Student: The target is a response regulator transcription factor from Segatella copri.

Target sequence: MLADLKDEEKDMAVNLLSRLRPEQQQNILERAAEQLKTSELSKKAWDLVCADLTNSERVICQMVLEGKMLKEICNELNKSESNITSQRSHIRKKLNMDRKDDLRRELEKRFYEARNSLEA

Starting binder: PNFHFKVSEKIFMQSPIGILLLLVGEELLEEYENTTDPKKKKELEKKLKETEKEMKEFVKKMLQ

Predicted structure:
């Protein structure tokens, strides 16, 4: 973790850790490294799930995973329901989904599988 | 982890410094709440204010 930091960031990290009792510093550093690893794995897994998607389709998938409904997605992206529905259809085709499959559940499944694959 | 966490928390989790800010801040706050010694409480309050200021600066930098 610290080895990957630029010199300015190393100084800041040391300063932050120095605010804690010495017995806490190693534990916090280990927890930070674990969370960073989890965040990096999640980003790589998401890139795998979305490999064939356009940038617009990727944003829609992120909003679907966050639990946002059609109207909310339309409002945030300033797009019509017809436009978002068409893009969701293209996403489903690119992911080879059956008509009955739920997009949010499929994205969660693929994300879980991708992350597990990367942890091996 | 849950995809419903707030944007500001997500910003911190994408960077080593952001993660350290969150974890150090949480630890200092817990220690502050569990400490009864007035001198120690003041010391922790000063450290918390420094950390909070840096968290705000970090968010501004990431949103540029």
């Amino acid at each position: 973790m610290l080895a990957d930091l630029k010199d300015e960031e190393k100084d800041m990290a040391v300063n932050l850790l120095s605010r804690l009792r010495p017995e806490q510093q190693q534990n916090i550093l280990e927890r930070a490294a674990e969370q960073l690893k989890t965040s990096e794995l999640s980003k790589k897994a998401w890139d795998l799930v979305c490999a064939d998607l356009t940038n617009s389709e990727r944003v829609i998938c992120q909003m679907v995973l966050e639990g946002k409904m059609l109207k909310e997605i339309c409002n945030e992206l300033n797009k019509s329901e017809s436009n978002i529905t068409s893009q969701r259809s293209h996403i489903r085709k690119k992911l080879n989904m059956d008509r009955k499959d739920d997009l949010r559940r499929e994205l969660e499944k693929r994300f879980y599988e991708a992350r597990n694959s990367l942890e091996a | 982890p849950n995809f419903h966490f707030k944007v500001s928390e997500k910003i911190f989790m994408q960077s080593p410094i952001g993660i350290l800010l969150l974890l150090v801040g949480e630890e200092l706050l817990e220690e502050y709440e569990n400490t009864t010694d007035p001198k120690k409480k003041k010391e922790l309050e000063k450290k918390l204010k420094e950390t909070e200021k840096e968290m705000k600066e970090f968010v501004k930098k990431m949103l540029q």

Tutor: All structures and binding effects here are computed estimates, and only experiments could confirm them.

Student: In the first round, are the binder mutations Leu20→Tyr, Leu23→Ile and Glu54→Gln favourable for binding?

Tutor: No, they are predicted to be highly unfavourable. Originally, Leu20 sits against target Met1, Ala13 and Ala32, Leu23 against target Ile28, Arg31 and Ala32, and Glu54 forms a salt bridge with target Arg19. The variant has no reliable placement. Tyrosine may be too bulky between those alanines, but any of the mutations could contribute.

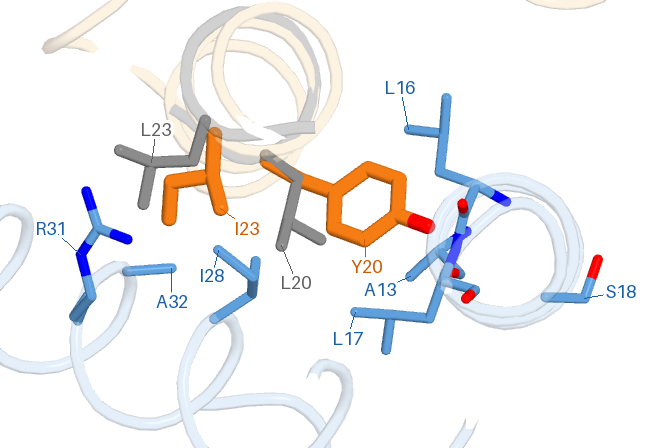
Leu20→Tyr and Leu23→Ile overlaid on the earlier pose near target Ala13, Ile28 and Ala32, with old side chains gray, new ones orange and target residues blue. These views use one predicted model apiece and draw its polar contacts as dashes; the discussion ignores those that don't recur across predictions.

Student: Do Pro16→Ser, Leu21→Phe and Thr51→Ile make the association less stable?

Tutor: Yes, it is predicted to be less stable. Pro16, in the second helix, rests on target Leu5 and Leu36, which serine only grazes. Phe21 keeps leucine's partners, target Met12 and Leu16, while Ile51 trades a hydrogen bond to target Arg19 for packing. Losing proline's nonpolar ring is one plausible cause.

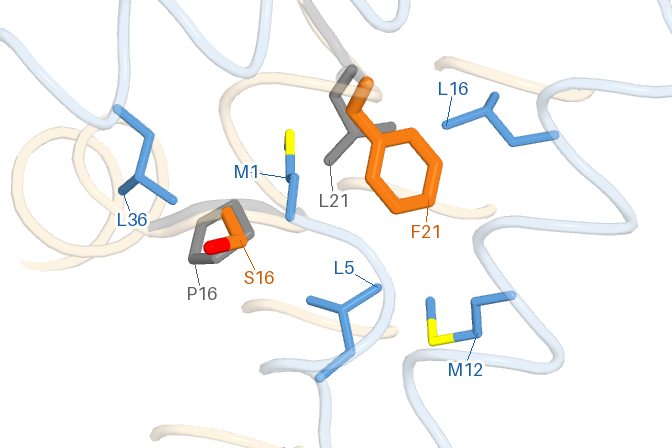
Pro16→Ser and Leu21→Phe with target Leu5, Met12, Leu16 and Leu36.

Student: Is Thr51→Met expected to enhance or reduce affinity?

Tutor: It is expected to do neither. This third-helix position gives up its hydrogen bond to target Arg19 and lies against that arginine and target Leu16 instead. Binder Leu21, Leu28 and Lys47 lose some packing, so gains and losses may cancel.

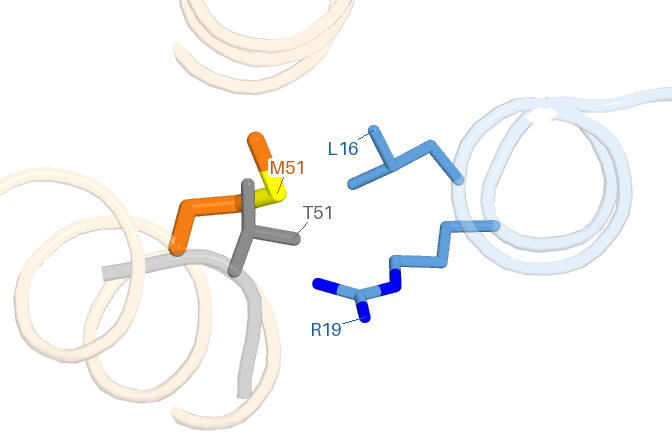
Thr51→Met with target Leu16 and Arg19.

Student: Does Glu50→Gln make this a weaker binder?

Tutor: No, predicted binding is about the same. Glu50 forms a salt bridge with target Arg19, whereas neutral glutamine hardly reaches it. That bridge seems dispensable, perhaps because binder Glu54 also pairs with the arginine.

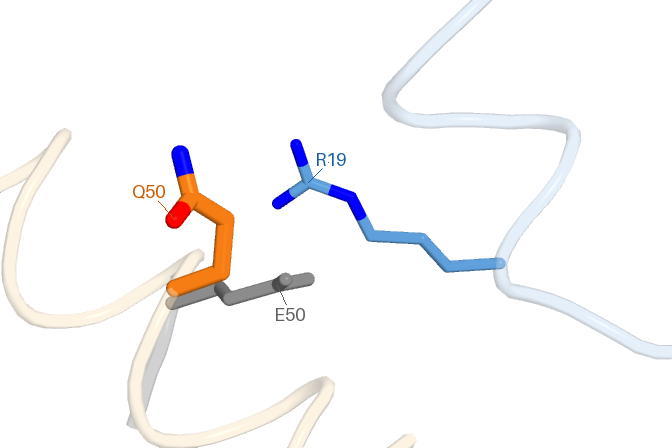
Glu50→Gln with target Arg19.

Student: Is Ile11→Val a favourable change?

Tutor: It is predicted to be neutral. Neither residue makes lasting contact with the target from this spot in the first helix, so removing a carbon changes little.

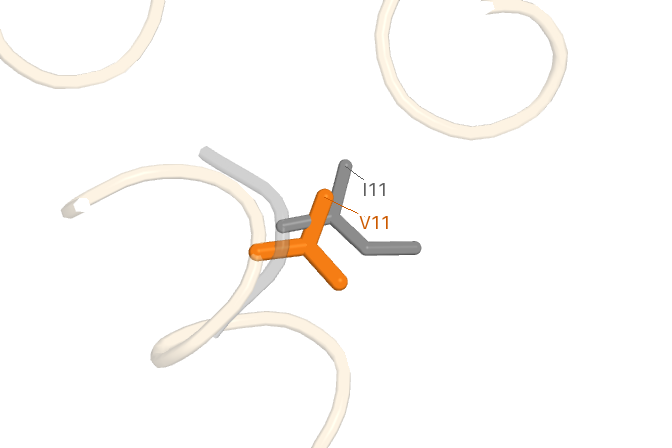
Ile11→Val, with no target residue close enough to draw.

Student: Do Asn2→Glu, Met13→Gln and Lys42→Glu destabilize the association?

Tutor: No, computed stability is about the same. Positions 2 and 42 stay off the interface. Position 13 hydrogen-bonds to target Ser39 through its backbone, which glutamine does just as methionine does.

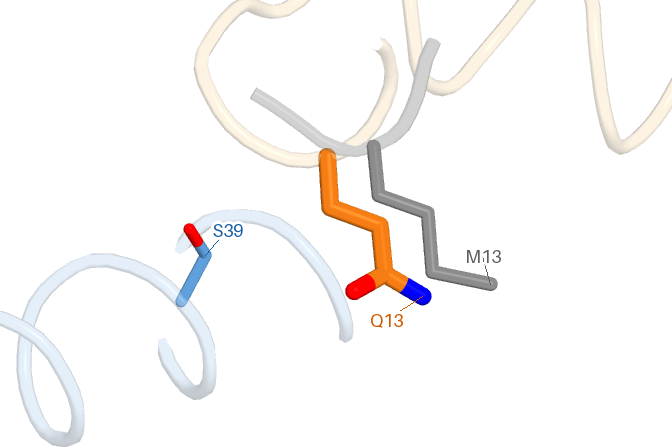
Met13→Gln with target Ser39.

Student: Should Glu9→Lys raise or lower affinity?

Tutor: Neither is expected. This binder loop position has no steady target partner with either charge. The starting sequence remains the working design.

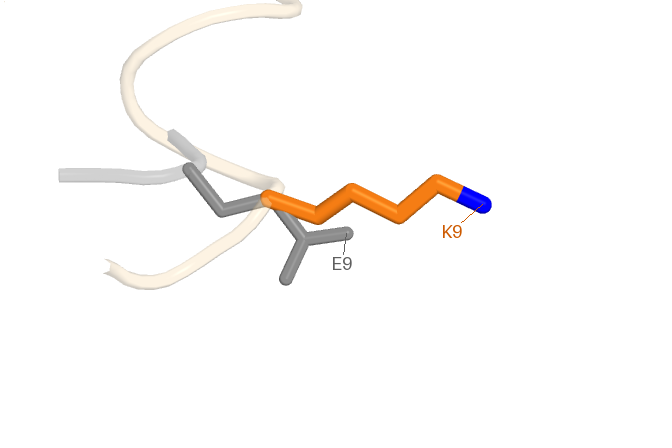
Glu9→Lys, with no target residue near enough to show.

Student: Do Leu20→Tyr, Leu28→Ile and Glu50→Gln weaken binding?

Tutor: Yes, predicted binding is far weaker. No dependable pose remains to replace Leu20's contacts, Leu28's packing against target Arg19 and Leu20, or Glu50's salt bridge. Glu50→Gln is harmless alone, and tyrosine recurs from the first round, which casts suspicion on it without clearing Ile28.

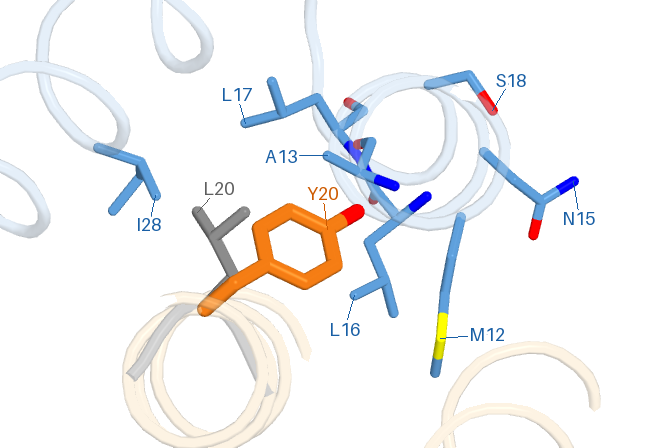
Leu20→Tyr overlaid on the earlier pose near target Ala13, Leu16, Leu17 and Ile28.

Student: Are Met13→Leu, Glu54→Asp and Leu63→Ala favourable?

Tutor: Yes, they are predicted to be favourable, and this becomes the working design. Leu13 packs against target Gln35 in place of the backbone bond to Ser39. The shorter Asp54 retains contact with target Met12 and the bridge to Arg19. Where Leu63 has no steady partner, Ala63 touches target Val59 and forms a backbone hydrogen bond with Ser56.

Binder Lys10, Ile11 and Gln14 also gain contacts with target Leu65, Gln62 and Lys43, respectively. A smaller residue at 63 may allow a closer approach, though the credit belongs to the set.

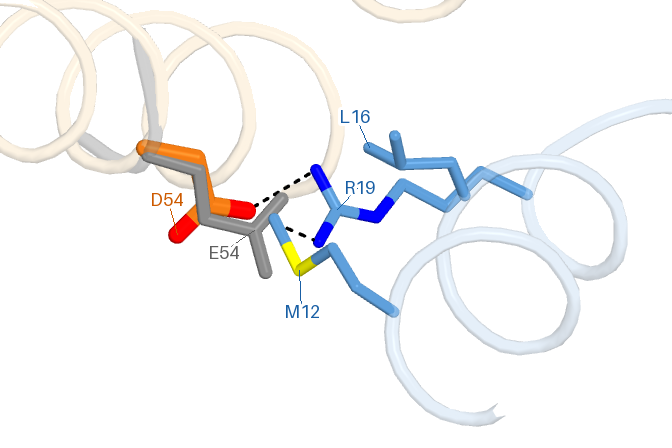
Glu54→Asp with target Met12, Leu16 and Arg19, the old binder overlaid on the new pose.

Student: Do Leu20→Phe, Leu21→Ala and Gln64→Glu make the association less stable?

Tutor: Yes, much less stable in the prediction. Phe20 leaves target Ala32 and reaches Leu16, Leu17, Ile28 and Leu29. Ala21 still meets target Leu16, with less surface to offer, and Glu64 loses the backbone bond to target Asn55. The new contacts of binder Lys10, Leu13 and Gln14 disappear too. The ring may unsettle the wider fit, although it isn't tried alone.

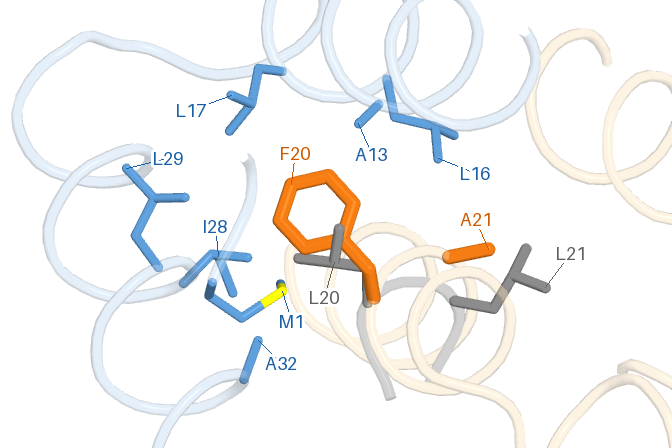
Leu20→Phe and Leu21→Ala with target Ala13, Leu16, Leu17, Ile28, Leu29 and Ala32.

Student: Is Glu9→Asn expected to enhance or reduce affinity?

Tutor: It is expected to enhance it, and Asn9 joins the working design. By now, binder Glu9 makes a backbone hydrogen bond to target Glu66. Asparagine both hydrogen-bonds to that residue and packs against it. A neutral amide probably suits an acidic neighbour better than another negative charge does.

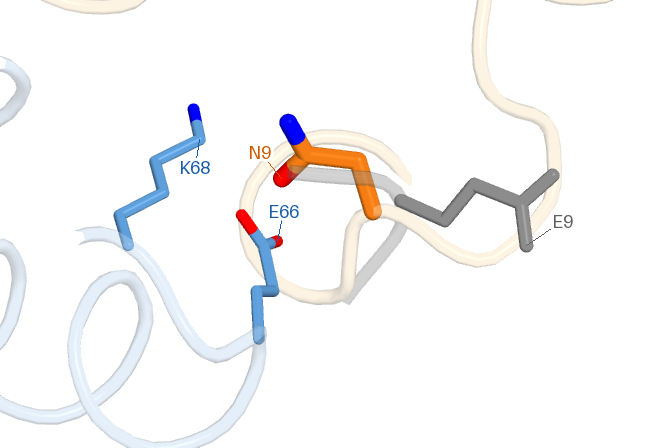
Glu9→Asn with target Glu66 and Lys68.

Student: Do Lys10→Glu, Glu31→Met and Ala63→Ser give a weaker binder?

Tutor: Yes, it is predicted to be weaker. Glu10 loses lysine's packing on target Leu65 and its backbone bond to Glu66, possibly through charge repulsion. Met31 cannot keep the salt bridge to target Arg21, and Ser63 loses hold of target Ser56 and Val59. Any of these losses could matter.

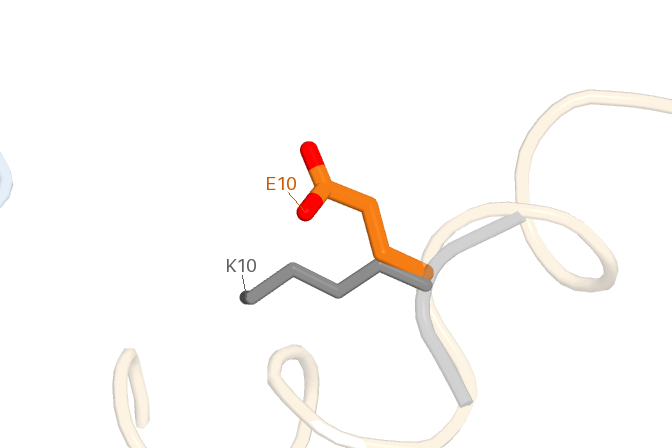
Lys10→Glu, the old binder overlaid on the new pose, with no target residue close enough to draw.

Student: Is Ile11→Val favourable in the present working design?

Tutor: No, here it is predicted to be unfavourable. Ile11 now rests against target Val59 and Gln62, and the shorter valine loses both. Binder Asn9, Gln14 and Ala63 shed contacts as well. A mutation that is neutral away from the interface can become costly once its position is engaged.

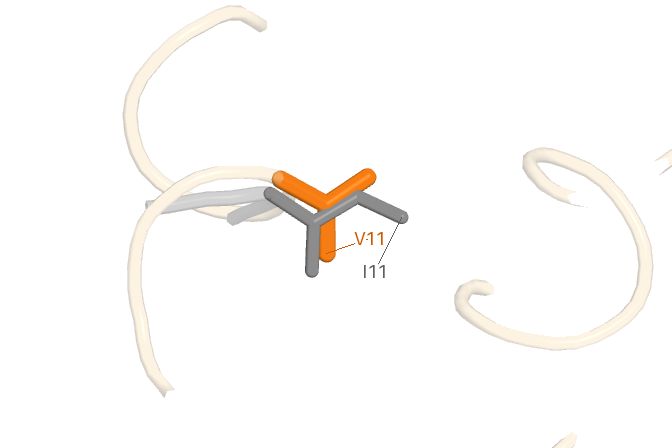
Ile11→Val, the old binder overlaid on the new pose, with no target residue near enough to show.

Student: Do Leu21→Ala, Thr51→Tyr and Ala63→Val destabilize the association?

Tutor: Yes, the predicted loss of stability is large. Ala21 only brushes target Leu16, Tyr51 swaps its bond to target Arg19 for packing on Leu16, and Val63 loses target Ser56 and Val59. The binder also shifts position. Leu21→Ala appears in both this and another large drop, suggesting that leucine's bulk matters, but it is never isolated.

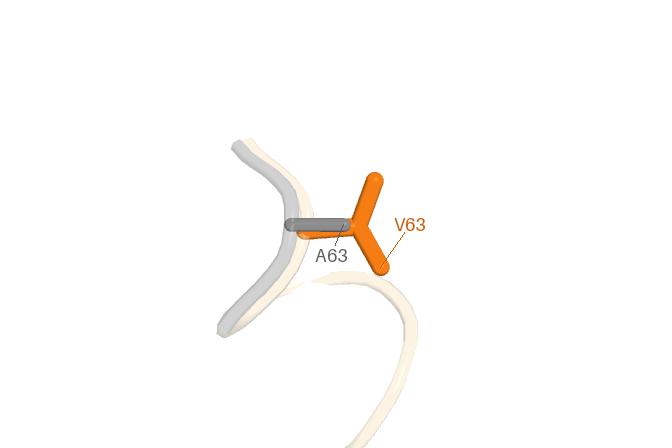
Ala63→Val, the old binder overlaid on the new pose, with no target residue within drawing range.

Student: Would Ile17→Met, Val24→Thr and Ala63→Ser raise or lower affinity?

Tutor: They are expected to lower it. Met17 keeps target Glu9, Met12 and Ala13 and adds Leu5. Thr24 keeps target Leu16 and Leu20, but puts a hydroxyl against these greasy side chains. Ser63 again loses its contacts, and binder Asn9, Ile11 and Gln14 lose packing. Either new hydroxyl could be responsible, and methionine's own effect is unknown.

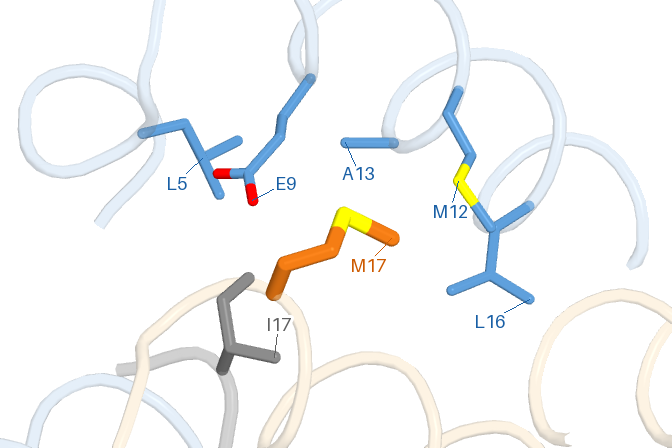
Ile17→Met with target Leu5, Glu9, Met12, Ala13 and Leu16.

Student: Do Val7→Phe, Lys10→Met and Glu50→Gln make this a weaker binder?

Tutor: No, a stronger one is predicted, and it becomes the working design. Loop residue Val7 has no steady partner, whereas Phe7 lies against target Leu65, Glu108 and Phe111. Met10 retains target Leu65 and the backbone bond to Glu66, adding Trp46 and Phe111. Gln50 gives up the bridge to target Arg19, and Asn9 loses its packing on target Glu66. Since Glu50→Gln is neutral earlier, the gain probably comes from covering this largely hydrophobic patch, though Phe7 and Met10 cannot be credited separately.

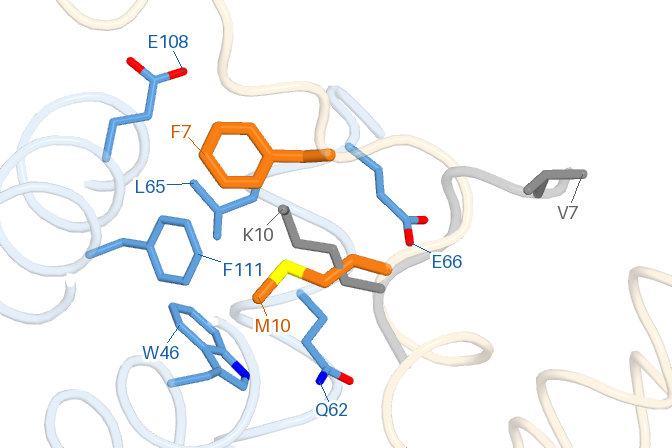
Val7→Phe and Lys10→Met with target Trp46, Leu65, Glu66, Glu108 and Phe111.

Student: Which design is best overall?

Tutor: This last one, predicted to bind far better than the start, with a confidently modelled interface. It carries Val7→Phe, Glu9→Asn, Lys10→Met, Met13→Leu, Glu50→Gln, Glu54→Asp and Leu63→Ala.

Final binder: PNFHFKFSNMIFLQSPIGILLLLVGEELLEEYENTTDPKKKKELEKKLKQTEKDMKEFVKKMAQ

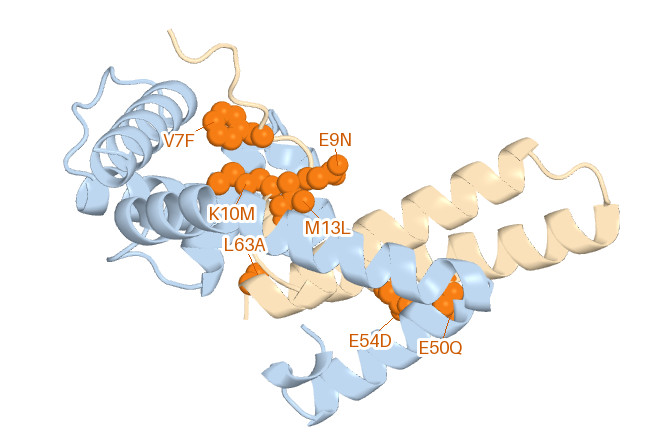
The final complex, target pale blue and binder pale orange, with side chains that differ from the start as orange spheres.

Student: What does this target want from a binder?

Tutor: The predictions favour a nonpolar, mostly aliphatic face on the second helix: Pro16, Ile17, Ile19, Leu20, Leu21, Leu23, Val24 and Leu28. It covers the target surface around Ala13, Leu16, Leu20, Ala32 and Leu36. Polar partners flank it, with binder Glu27 meeting target Gln24 and Arg31, Glu31 meeting target Arg21, and Asp54 meeting target Arg19. Position 50 can do without its charge, and 51 tolerates methionine.

They also favour engaging a second region: large hydrophobic residues at 7 and 10 against target Trp46, Leu65 and Phe111, a neutral amide at 9 near target Glu66, isoleucine at 11 against target Val59 and Gln62, and alanine at 63 beside target Ser56.

Once that region is engaged, they disfavour shortening Ile11. Aromatic rings at 20, alanine at 21, serine at 16, glutamate at 10, and serine or valine at 63 also look best avoided, though that evidence comes only from combined mutations.